# Mutations in an antibody Fv modelled against a DUF559 domain protein

Target, a DUF559 domain-containing protein from a Flavobacteriaceae bacterium: MRNRSQLELKFILLWKEVEGQPLCEEHRFHEKRKWRFDFAHIEAKVAIEIEGGIWNQSRHTKAVGYIKDCEKYNTALFNGWAVIRLPSHWITEEVLLSVKKLIEERCQTSTQNTGQAP

Starting Fv: VH: EVQLVESGGGLVQPGGSLRLSCSASGFTFSLYKMHWVRQVPGKGLVWISFTNDNGSKTAYADSVRGRFIISRDNAKNTLYLEMNNLRGEDTAVYYCARLFSLKNDWGQGTLVTVSS VL: DIQLTQSPDSLAVSLGERATINCKSSQSLLSDDTGYNYLNWYQQRPGQPPRLLIHWGSTRASGVPDRFSGSGFGTDFTLTITSLQAEDVAIYYCQQTWSRTYTFGQGTKLEIK

Predicted structure:
């Protein structure tokens, strides 16, 4: 039994329904920092972050968290990651289908650009 | 406003063919896999077929495999069911459906009657 | 192929009372990752297309009254309708979404006694 939030469970269920690609959970993308993505497609470098539990935080705590998020996600971008951040209202079939297509497009582009065989 | 409108039903003789259409509006049709489900009048729902978003993957119930062909034209927002070698047991109302947990939509159905 | 068997085939229940409909799957519909089940319930009133009531075994679809509830685990599932109302006269179907071949149960007809 895994310790997941209700929003993560909703994502997993919907991701199966849209027939999304296999994803790694709690993927570390940095050699030294303890940063993890909730879900990641490594080949496509697409990450999905489920955004929950921030609504009750103080103004100070929100500012510190924002700065930490900027560092994490800017670093991910510099390492070639597309990071999709999903608050509860955006965990929907339409949004997840769009993420699925992004993964498909990046896999096709990566194969063409590298010239490497699959 | 989501709408699914089936058409092309009618009376056909056994061994005949018929092509059903389903016109979709109110959502981005090309993103979604789509299904056909049928219901013999007074009887239960029977899943028939699906096609994925671009038509590259399909599946069929055993009762129609090899006789029915599902397809789609995303430029026309239209789902199709080509029915061949029709039998009396194919007599039913045919529904076009989007069958996701948060996006669940059905047409009103079109009646196909297979009778001599 | 996953087979779904509902029981009873029909039932009659007095207004305001509780109705219980069962669905048994030939194999487990459990999502191991989440603990939810890939099992839906539909209502079909006379002359209308089906309406989704419950998805993921126990989650009510938007706009469905809370007198409808789904429960069960693995292979055995139950739809419960409390405080039965006249508009609840319909045929109820379970459906699996564990596989791509979304099969339905045979249906259960609910009538007012």
């Amino acid at each position: 039994m895994r310790n997941r939030s209700q929003l993560e469970l909703k994502f997993i269920l919907l991701w199966k329904e849209v027939e999304g690609q296999p994803l790694c959970e709690e993927h570390r993308f940095h050699e030294k920092r303890k940063w993890r993505f909730d879900f990641a497609h490594i080949e496509a470098k697409v990450a999905i972050e489920i955004e929950g539990g921030i609504w009750n935080q103080s103004r100070h705590t929100k500012a510190v968290g924002y700065i930490k998020d900027c560092e994490k996600y800017n670093t991910a971008l510099f390492n070639g990651w597309a990071v999709i951040r999903l608050p509860s209202h955006w965990i929907t079939e339409e949004v997840l289908l769009s993420v699925k297509k992004l993964i498909e497009e990046r896999c096709q582009t990566s194969t063409q650009n590298t010239g490497q065989a699959p | 406003e989501v709408q699914l409108v089936e058409s092309g039903g009618g009376l056909v003789q056994p061994g005949g063919s018929l092509r059903l259409s389903c016109s979709a509006s109110g959502f981005t049709f090309s993103l979604y896999k789509m299904h056909w489900v049928r219901q013999v009048p007074g009887k239960g729902l029977v899943w028939i077929s699906f096609t994925n978003d671009n038509g590259s993957k399909t599946a069929y119930a055993d009762s129609v495999r090899g006789r029915f062909i599902i397809s789609r034209d995303n430029a026309k927002n239209t789902l199709y069911l080509e029915m061949n070698n029709l039998r009396g047991e194919d007599t039913a109302v045919y529904y076009c459906a989007r069958l996701f947990s948060l996006k669940n939509d059905w047409g009103q159905g079109t009646l196909v009657t297979v009778s001599s | 192929d996953i087979q779904l068997t509902q029981s009873p085939d029909s039932l009659a229940v007095s207004l305001g009372e509780r109705a219980t409909i069962n669905c048994k799957s030939s194999q487990s519909l459990l999502s191991d990752d989440t603990g939810y089940n890939y099992l839906n319930w539909y209502q079909q009133r006379p002359g209308q297309p089906p309406r989704l009531l419950i998805h993921w075994g126990s989650t009510r679809a938007s706009g469905v009254p809370d007198r409808f509830s789904g429960s069960g685990f693995g292979t055995d599932f139950t739809l419960t309708i409390t405080s039965l109302q006249a508009e609840d006269v319909a045929i109820y179907y379970c459906q699996q979404t564990w596989s791509r071949t979304y099969t339905f149960g045979q249906g259960t007809k609910l009538e007012i006694k």

The site was mainly helical, comprising target residues from Gln6 to Val18 and a second stretch bearing Glu93, Glu94 and Leu97, with Arg4 and Glu19 in adjoining loops. Numbering ran sequentially along each chain, not by an antibody scheme. All structures and effects on binding were computed, not measured. Each candidate was built on, and compared with, the best design so far, termed the reference.

## Heavy-chain Leu31→Pro

Leu31, in CDR-H1, lay against target Lys101. Predicted binding went up with Leu31→Pro, and this candidate became the reference. Proline rested on target Leu97 instead, a hydrophobic partner that may have suited it well; its ring may also have stiffened the loop.

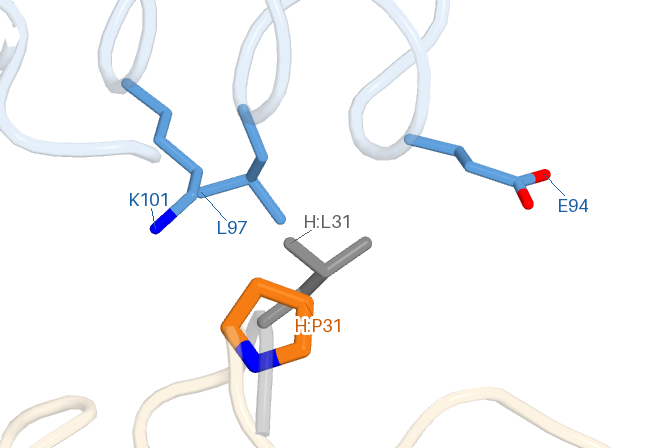
Heavy-chain Leu31→Pro near target Glu94, Leu97 and Lys101, with the old side chain gray, the new one orange and target residues blue. These views use one predicted model apiece and draw its polar contacts as dashes; the text follows the consensus of the predictions, so the two can differ.

## Heavy-chain Tyr32→Phe

Tyr32, also in CDR-H1, contacted target Leu97. The Phe variant was predicted to be on par with the reference, which stood. Phenylalanine touched target Leu97 and Glu94, and heavy-chain Lys103 gained a salt bridge to Glu94. The hydroxyl appeared dispensable.

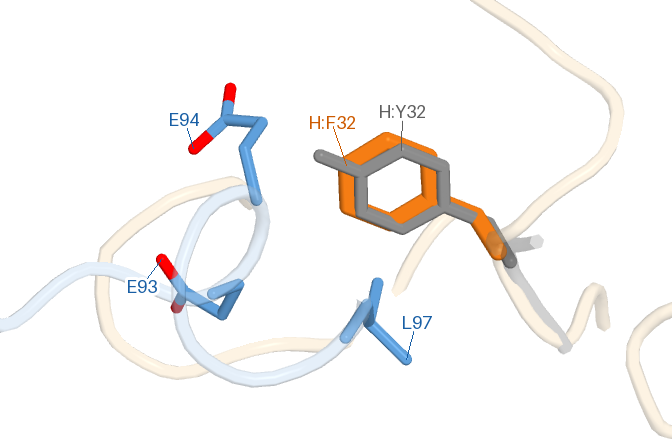
Heavy-chain Tyr32→Phe with target Glu93, Glu94 and Leu97.

## Light-chain Trp56→Asp

Trp56, in CDR-L2, covered target Lys10, Leu13 and Leu14 and hydrogen-bonded to Glu17. Carrying Asp56, the Fv was predicted to bind less readily and was set aside. Aspartate reached only Leu13, which light-chain Tyr38 no longer touched. A small carboxylate presumably could replace neither the indole's broad surface nor its hydrogen-bond donor.

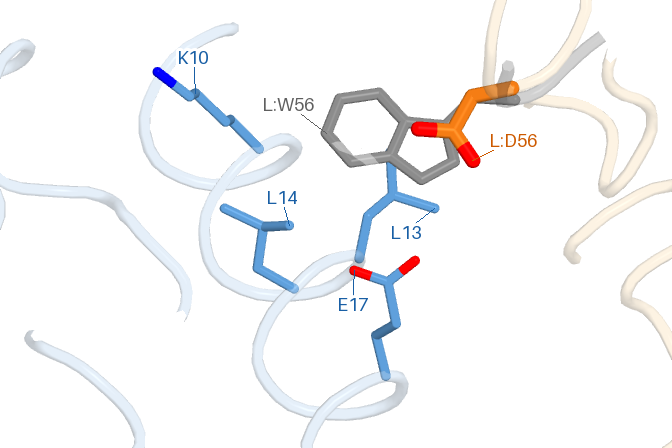
Light-chain Trp56→Asp with target Lys10, Leu13, Leu14 and Glu17.

## Heavy-chain Phe50→Leu

Phe50, in CDR-H2, only grazed target Glu19. Modelled binding stayed put with Phe50→Leu, so phenylalanine was kept. Leucine made no lasting contact with the target, suggesting a position with little to lose.

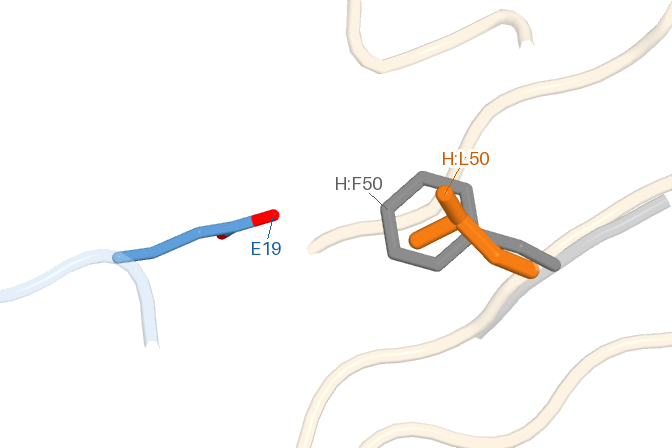
Heavy-chain Phe50→Leu beside target Glu19.

## Heavy-chain Tyr32→Ile

The ring of Tyr32 sat on target Leu97. The Ile variant was predicted to be looser than the reference and was dropped. Isoleucine met target Glu93 and Glu94 instead. In the heavy chain, Pro31 left target Leu97, Phe100 left Val18, and Ser101 lost its backbone bond to Glu93, although Arg98 gained salt bridges to Glu93 and Glu94. Since phenylalanine was tolerated, an aromatic ring probably helped seat this region.

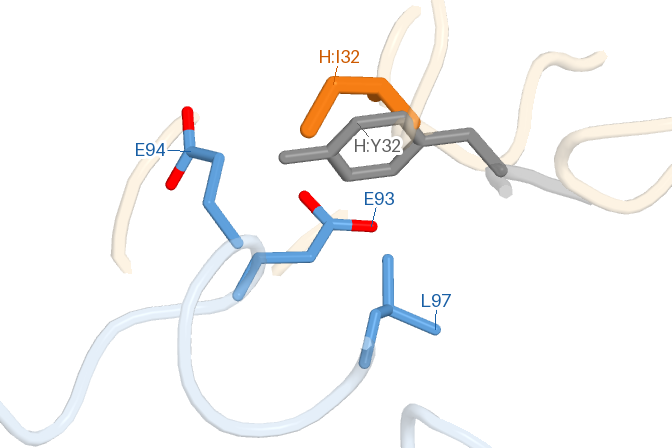
Heavy-chain Tyr32→Ile with target Glu93, Glu94 and Leu97.

## Heavy-chain Lys103→Asn

Lys103, in CDR-H3, lay along target Glu93 and bonded to it through the backbone. With Asn103, the Fv was predicted to bind more readily, making it the new reference. Asparagine kept the backbone bond and added hydrogen bonds to both Glu93 and Glu94, while heavy-chain Tyr32 gained one to Glu94. A short amide donor apparently fitted this acidic pair better than a long, flexible cation.

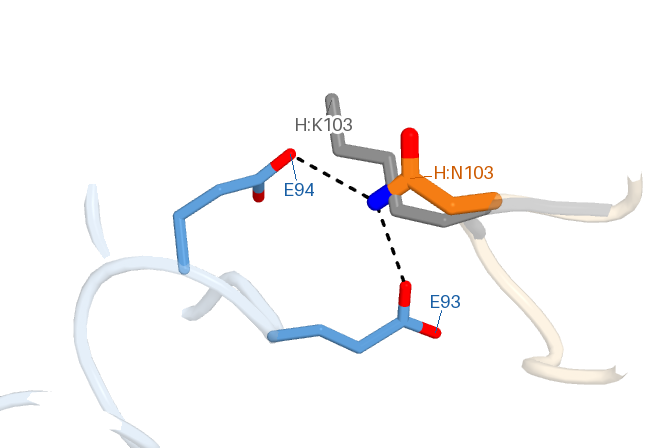
Heavy-chain Lys103→Asn with target Glu93 and Glu94.

## Light-chain Asp33→Glu

Asp33, in CDR-L1, made a backbone hydrogen bond to target Arg4. Asp33→Glu left predicted binding where it was and was not adopted. Glutamate kept that bond and reached target Ile12, but also approached the like-charged Glu25. These effects may have cancelled, or both mattered little.

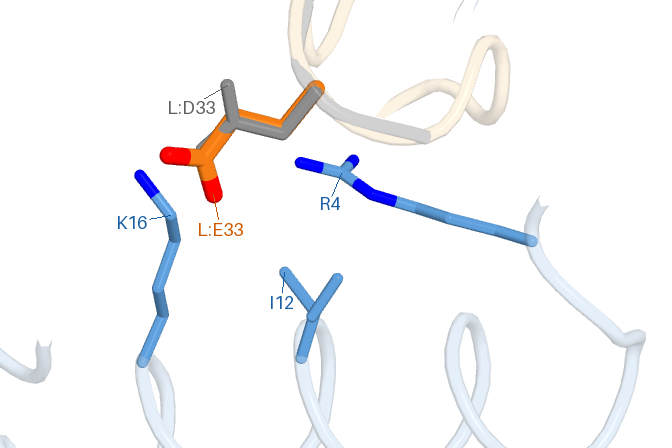
Light-chain Asp33→Glu with target Arg4, Ile12 and Lys16.

## Heavy-chain Tyr32→Phe, with Asn103 present

Tyr32 now hydrogen-bonded to target Glu94 as well as touching Leu97. The Phe variant was again predicted to match the reference, and tyrosine stayed. Phenylalanine lay against both residues without the hydrogen bond, implying that the ring mattered more than the hydroxyl.

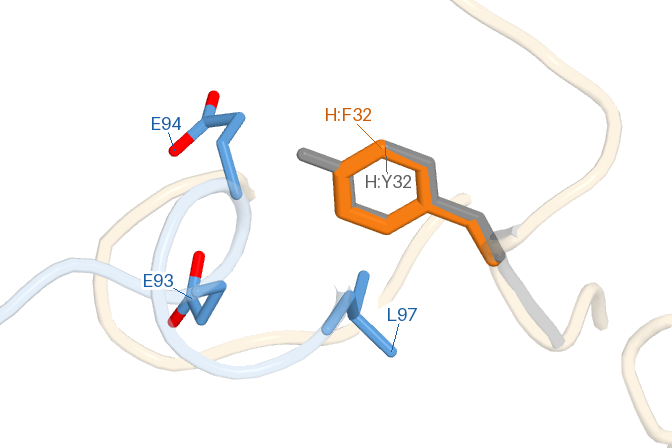
Heavy-chain Tyr32→Phe with target Glu93, Glu94 and Leu97.

## Heavy-chain Phe100→Lys

Phe100, in CDR-H3, nestled against target Glu17, Val18 and Glu93. With Lys100, the Fv was predicted to bind far less readily and was discarded. The complex could not be modelled with confidence, so no new contacts could be assigned. Despite the neighboring glutamates, the position probably needed hydrophobic bulk more than positive charge.

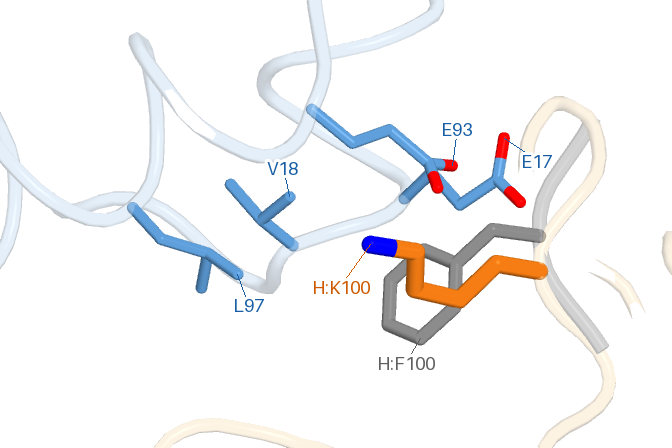
Heavy-chain Phe100→Lys with target Glu17, Val18, Glu93 and Leu97.

## Heavy-chain Asn103→Asp

Asn103 hydrogen-bonded to target Glu93 and Glu94. Predicted binding went down with Asn103→Asp, and asparagine was retained. Aspartate kept the backbone bond to Glu93 but lost the side-chain bonds, and heavy-chain Tyr32 lost its bond to Glu94. Though similar in shape, aspartate lacked a donor and placed negative charge beside Glu93, both plausible costs.

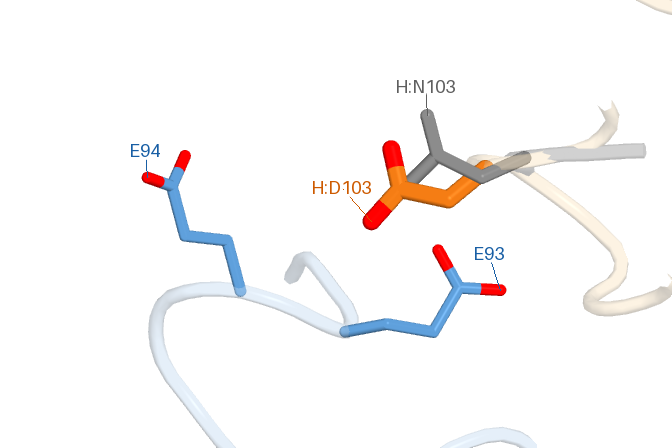
Heavy-chain Asn103→Asp with target Glu93 and Glu94.

## Heavy-chain Asn103→Leu

Besides its side-chain bonds, Asn103 held target Glu93 through the backbone. The Leu variant was expected to be looser than the reference and was not kept. Leucine merely leaned on Glu93; all hydrogen bonds from this position disappeared, as did that from heavy-chain Tyr32 to target Glu94. Nonpolar contact seemed a poor substitute.

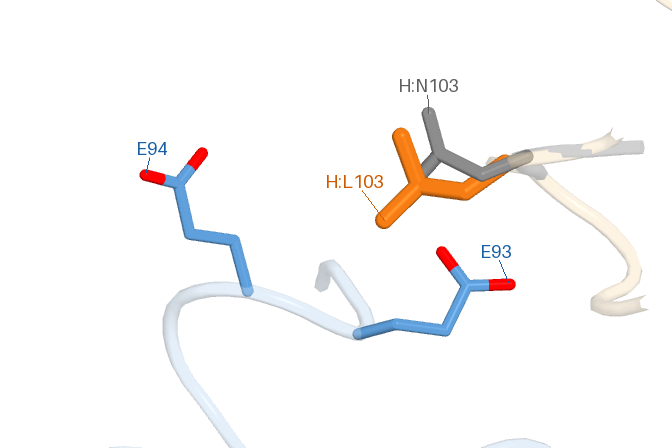
Heavy-chain Asn103→Leu with target Glu93 and Glu94.

## Light-chain Thr34→Lys

Thr34, in CDR-L1, sat among target Leu9, Ile12 and Leu13. Given Lys34, the Fv was predicted to bind less readily, so the reference remained. Lysine found no stable contact, and light-chain Asp33 traded its backbone bond to target Arg4 for a salt bridge. A long, charged side chain probably fitted this hydrophobic patch poorly.

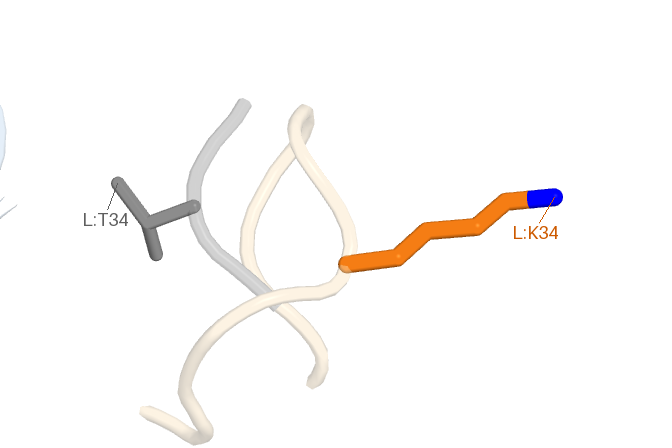
Light-chain Thr34→Lys, with the old binder laid onto the new pose and no target residue near enough to draw.

## Heavy-chain Asn103→Ala

The amide of Asn103 spanned target Glu93 and Glu94. Modelled binding fell with Asn103→Ala, which was not carried forward. Only the backbone bond to Glu93 survived, and heavy-chain Tyr32 again lost its bond to Glu94. Because alanine added neither charge nor bulk, the loss pointed to the amide's own hydrogen bonds.

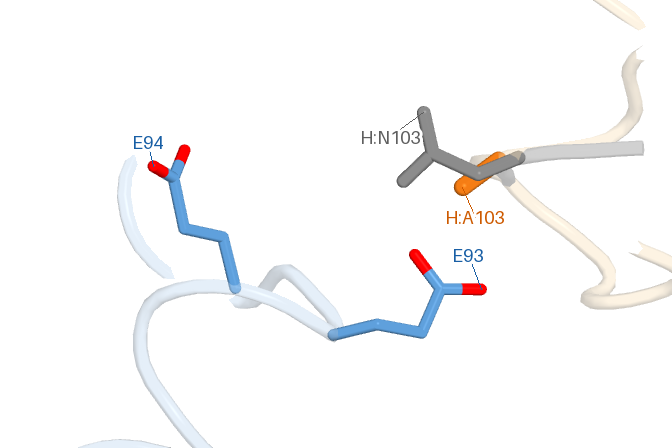
Heavy-chain Asn103→Ala with target Glu93 and Glu94.

## Light-chain Thr34→Gln

Thr34 touched the nonpolar side chains of target Leu9, Ile12 and Leu13. The Gln variant was predicted to be looser than the reference, and threonine stayed. Like lysine, glutamine held no steady contact, and light-chain Asp33 made the same switch at target Arg4. As glutamine is neutral, length and polarity seemed likelier causes than charge alone.

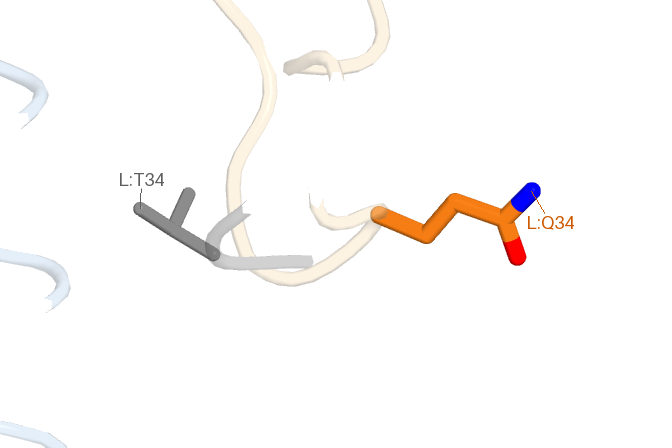
Light-chain Thr34→Gln, with the old binder laid onto the new pose and no target residue near enough to draw.

## Light-chain Asp33→Leu

Asp33 engaged target Arg4 through a backbone bond. With Leu33, the Fv was predicted to bind as before, leaving the reference unchanged. Leucine preserved that bond and touched target Ile12. Tolerance of both glutamate and leucine suggested that this side chain mattered little.

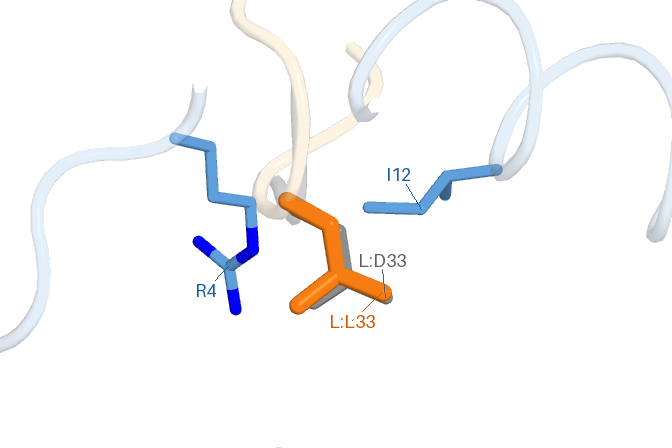
Light-chain Asp33→Leu with target Arg4 and Ile12.

## Light-chain Ser31→Val

Ser31, in CDR-L1, just brushed target Leu13. Predicted binding rose with Ser31→Val, and the mutation was adopted. Valine packed against target Leu13 and Lys16. In the light chain, Asp32 gained a salt bridge to target Lys16, Tyr38 bonded to the Leu13 backbone, and Asp33 switched to a salt bridge with Arg4, while Thr34 released Ile12 and Leu13. Added nonpolar surface plausibly reseated the loop. The Arg4 bridge was unlikely to suffice alone, having also appeared in both Thr34 variants.

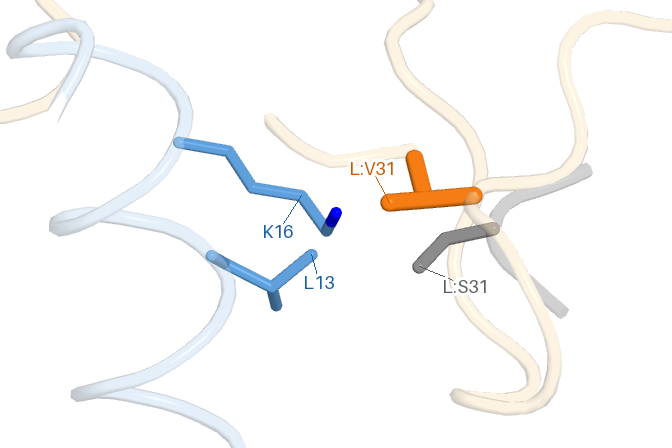
Light-chain Ser31→Val with target Leu13 and Lys16.

## The resulting design

The best design combined heavy-chain Leu31→Pro + Lys103→Asn with light-chain Ser31→Val. Its interface was modelled with confidence, and its predicted binding was far stronger than that of the starting Fv.

Final Fv: VH: EVQLVESGGGLVQPGGSLRLSCSASGFTFSPYKMHWVRQVPGKGLVWISFTNDNGSKTAYADSVRGRFIISRDNAKNTLYLEMNNLRGEDTAVYYCARLFSLNNDWGQGTLVTVSS VL: DIQLTQSPDSLAVSLGERATINCKSSQSLLVDDTGYNYLNWYQQRPGQPPRLLIHWGSTRASGVPDRFSGSGFGTDFTLTITSLQAEDVAIYYCQQTWSRTYTFGQGTKLEIK

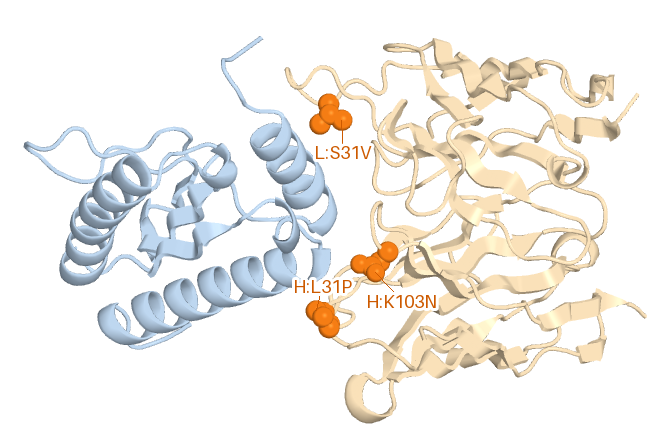
The whole final complex, with the target pale blue, the binder pale orange and side chains that differ from the start as orange spheres.

## What this target wants from a binder

Around target Glu17, Val18, Glu93 and Glu94, the predictions favored an aromatic ring at heavy-chain 100 and a short amide donor at 103. Heavy-chain Ser101 and Leu102 added backbone bonds to Glu93, and heavy-chain Lys33 and light-chain Arg100 paired with target Glu19, although none of these four was varied. Over target Leu97, proline at heavy-chain 31 and either aromatic tested at 32 were favored.

Along the helix bearing target Leu9, Leu13 and Leu14, the predictions favored nonpolar cover from the light chain: tryptophan at 56, valine at 31 and a compact threonine at 34, beside the unvaried Tyr36 and Tyr38. Light-chain 33 and heavy-chain 50 tolerated the replacements tried.

The predictions argued most strongly against lysine at heavy-chain 100. They also disfavored isoleucine at heavy-chain 32, acidic or nonpolar residues at heavy-chain 103, aspartate at light-chain 56 and long polar side chains at light-chain 34. Even beside the target's glutamates, they preferred close packing and well-placed hydrogen bonds to simple opposite charge.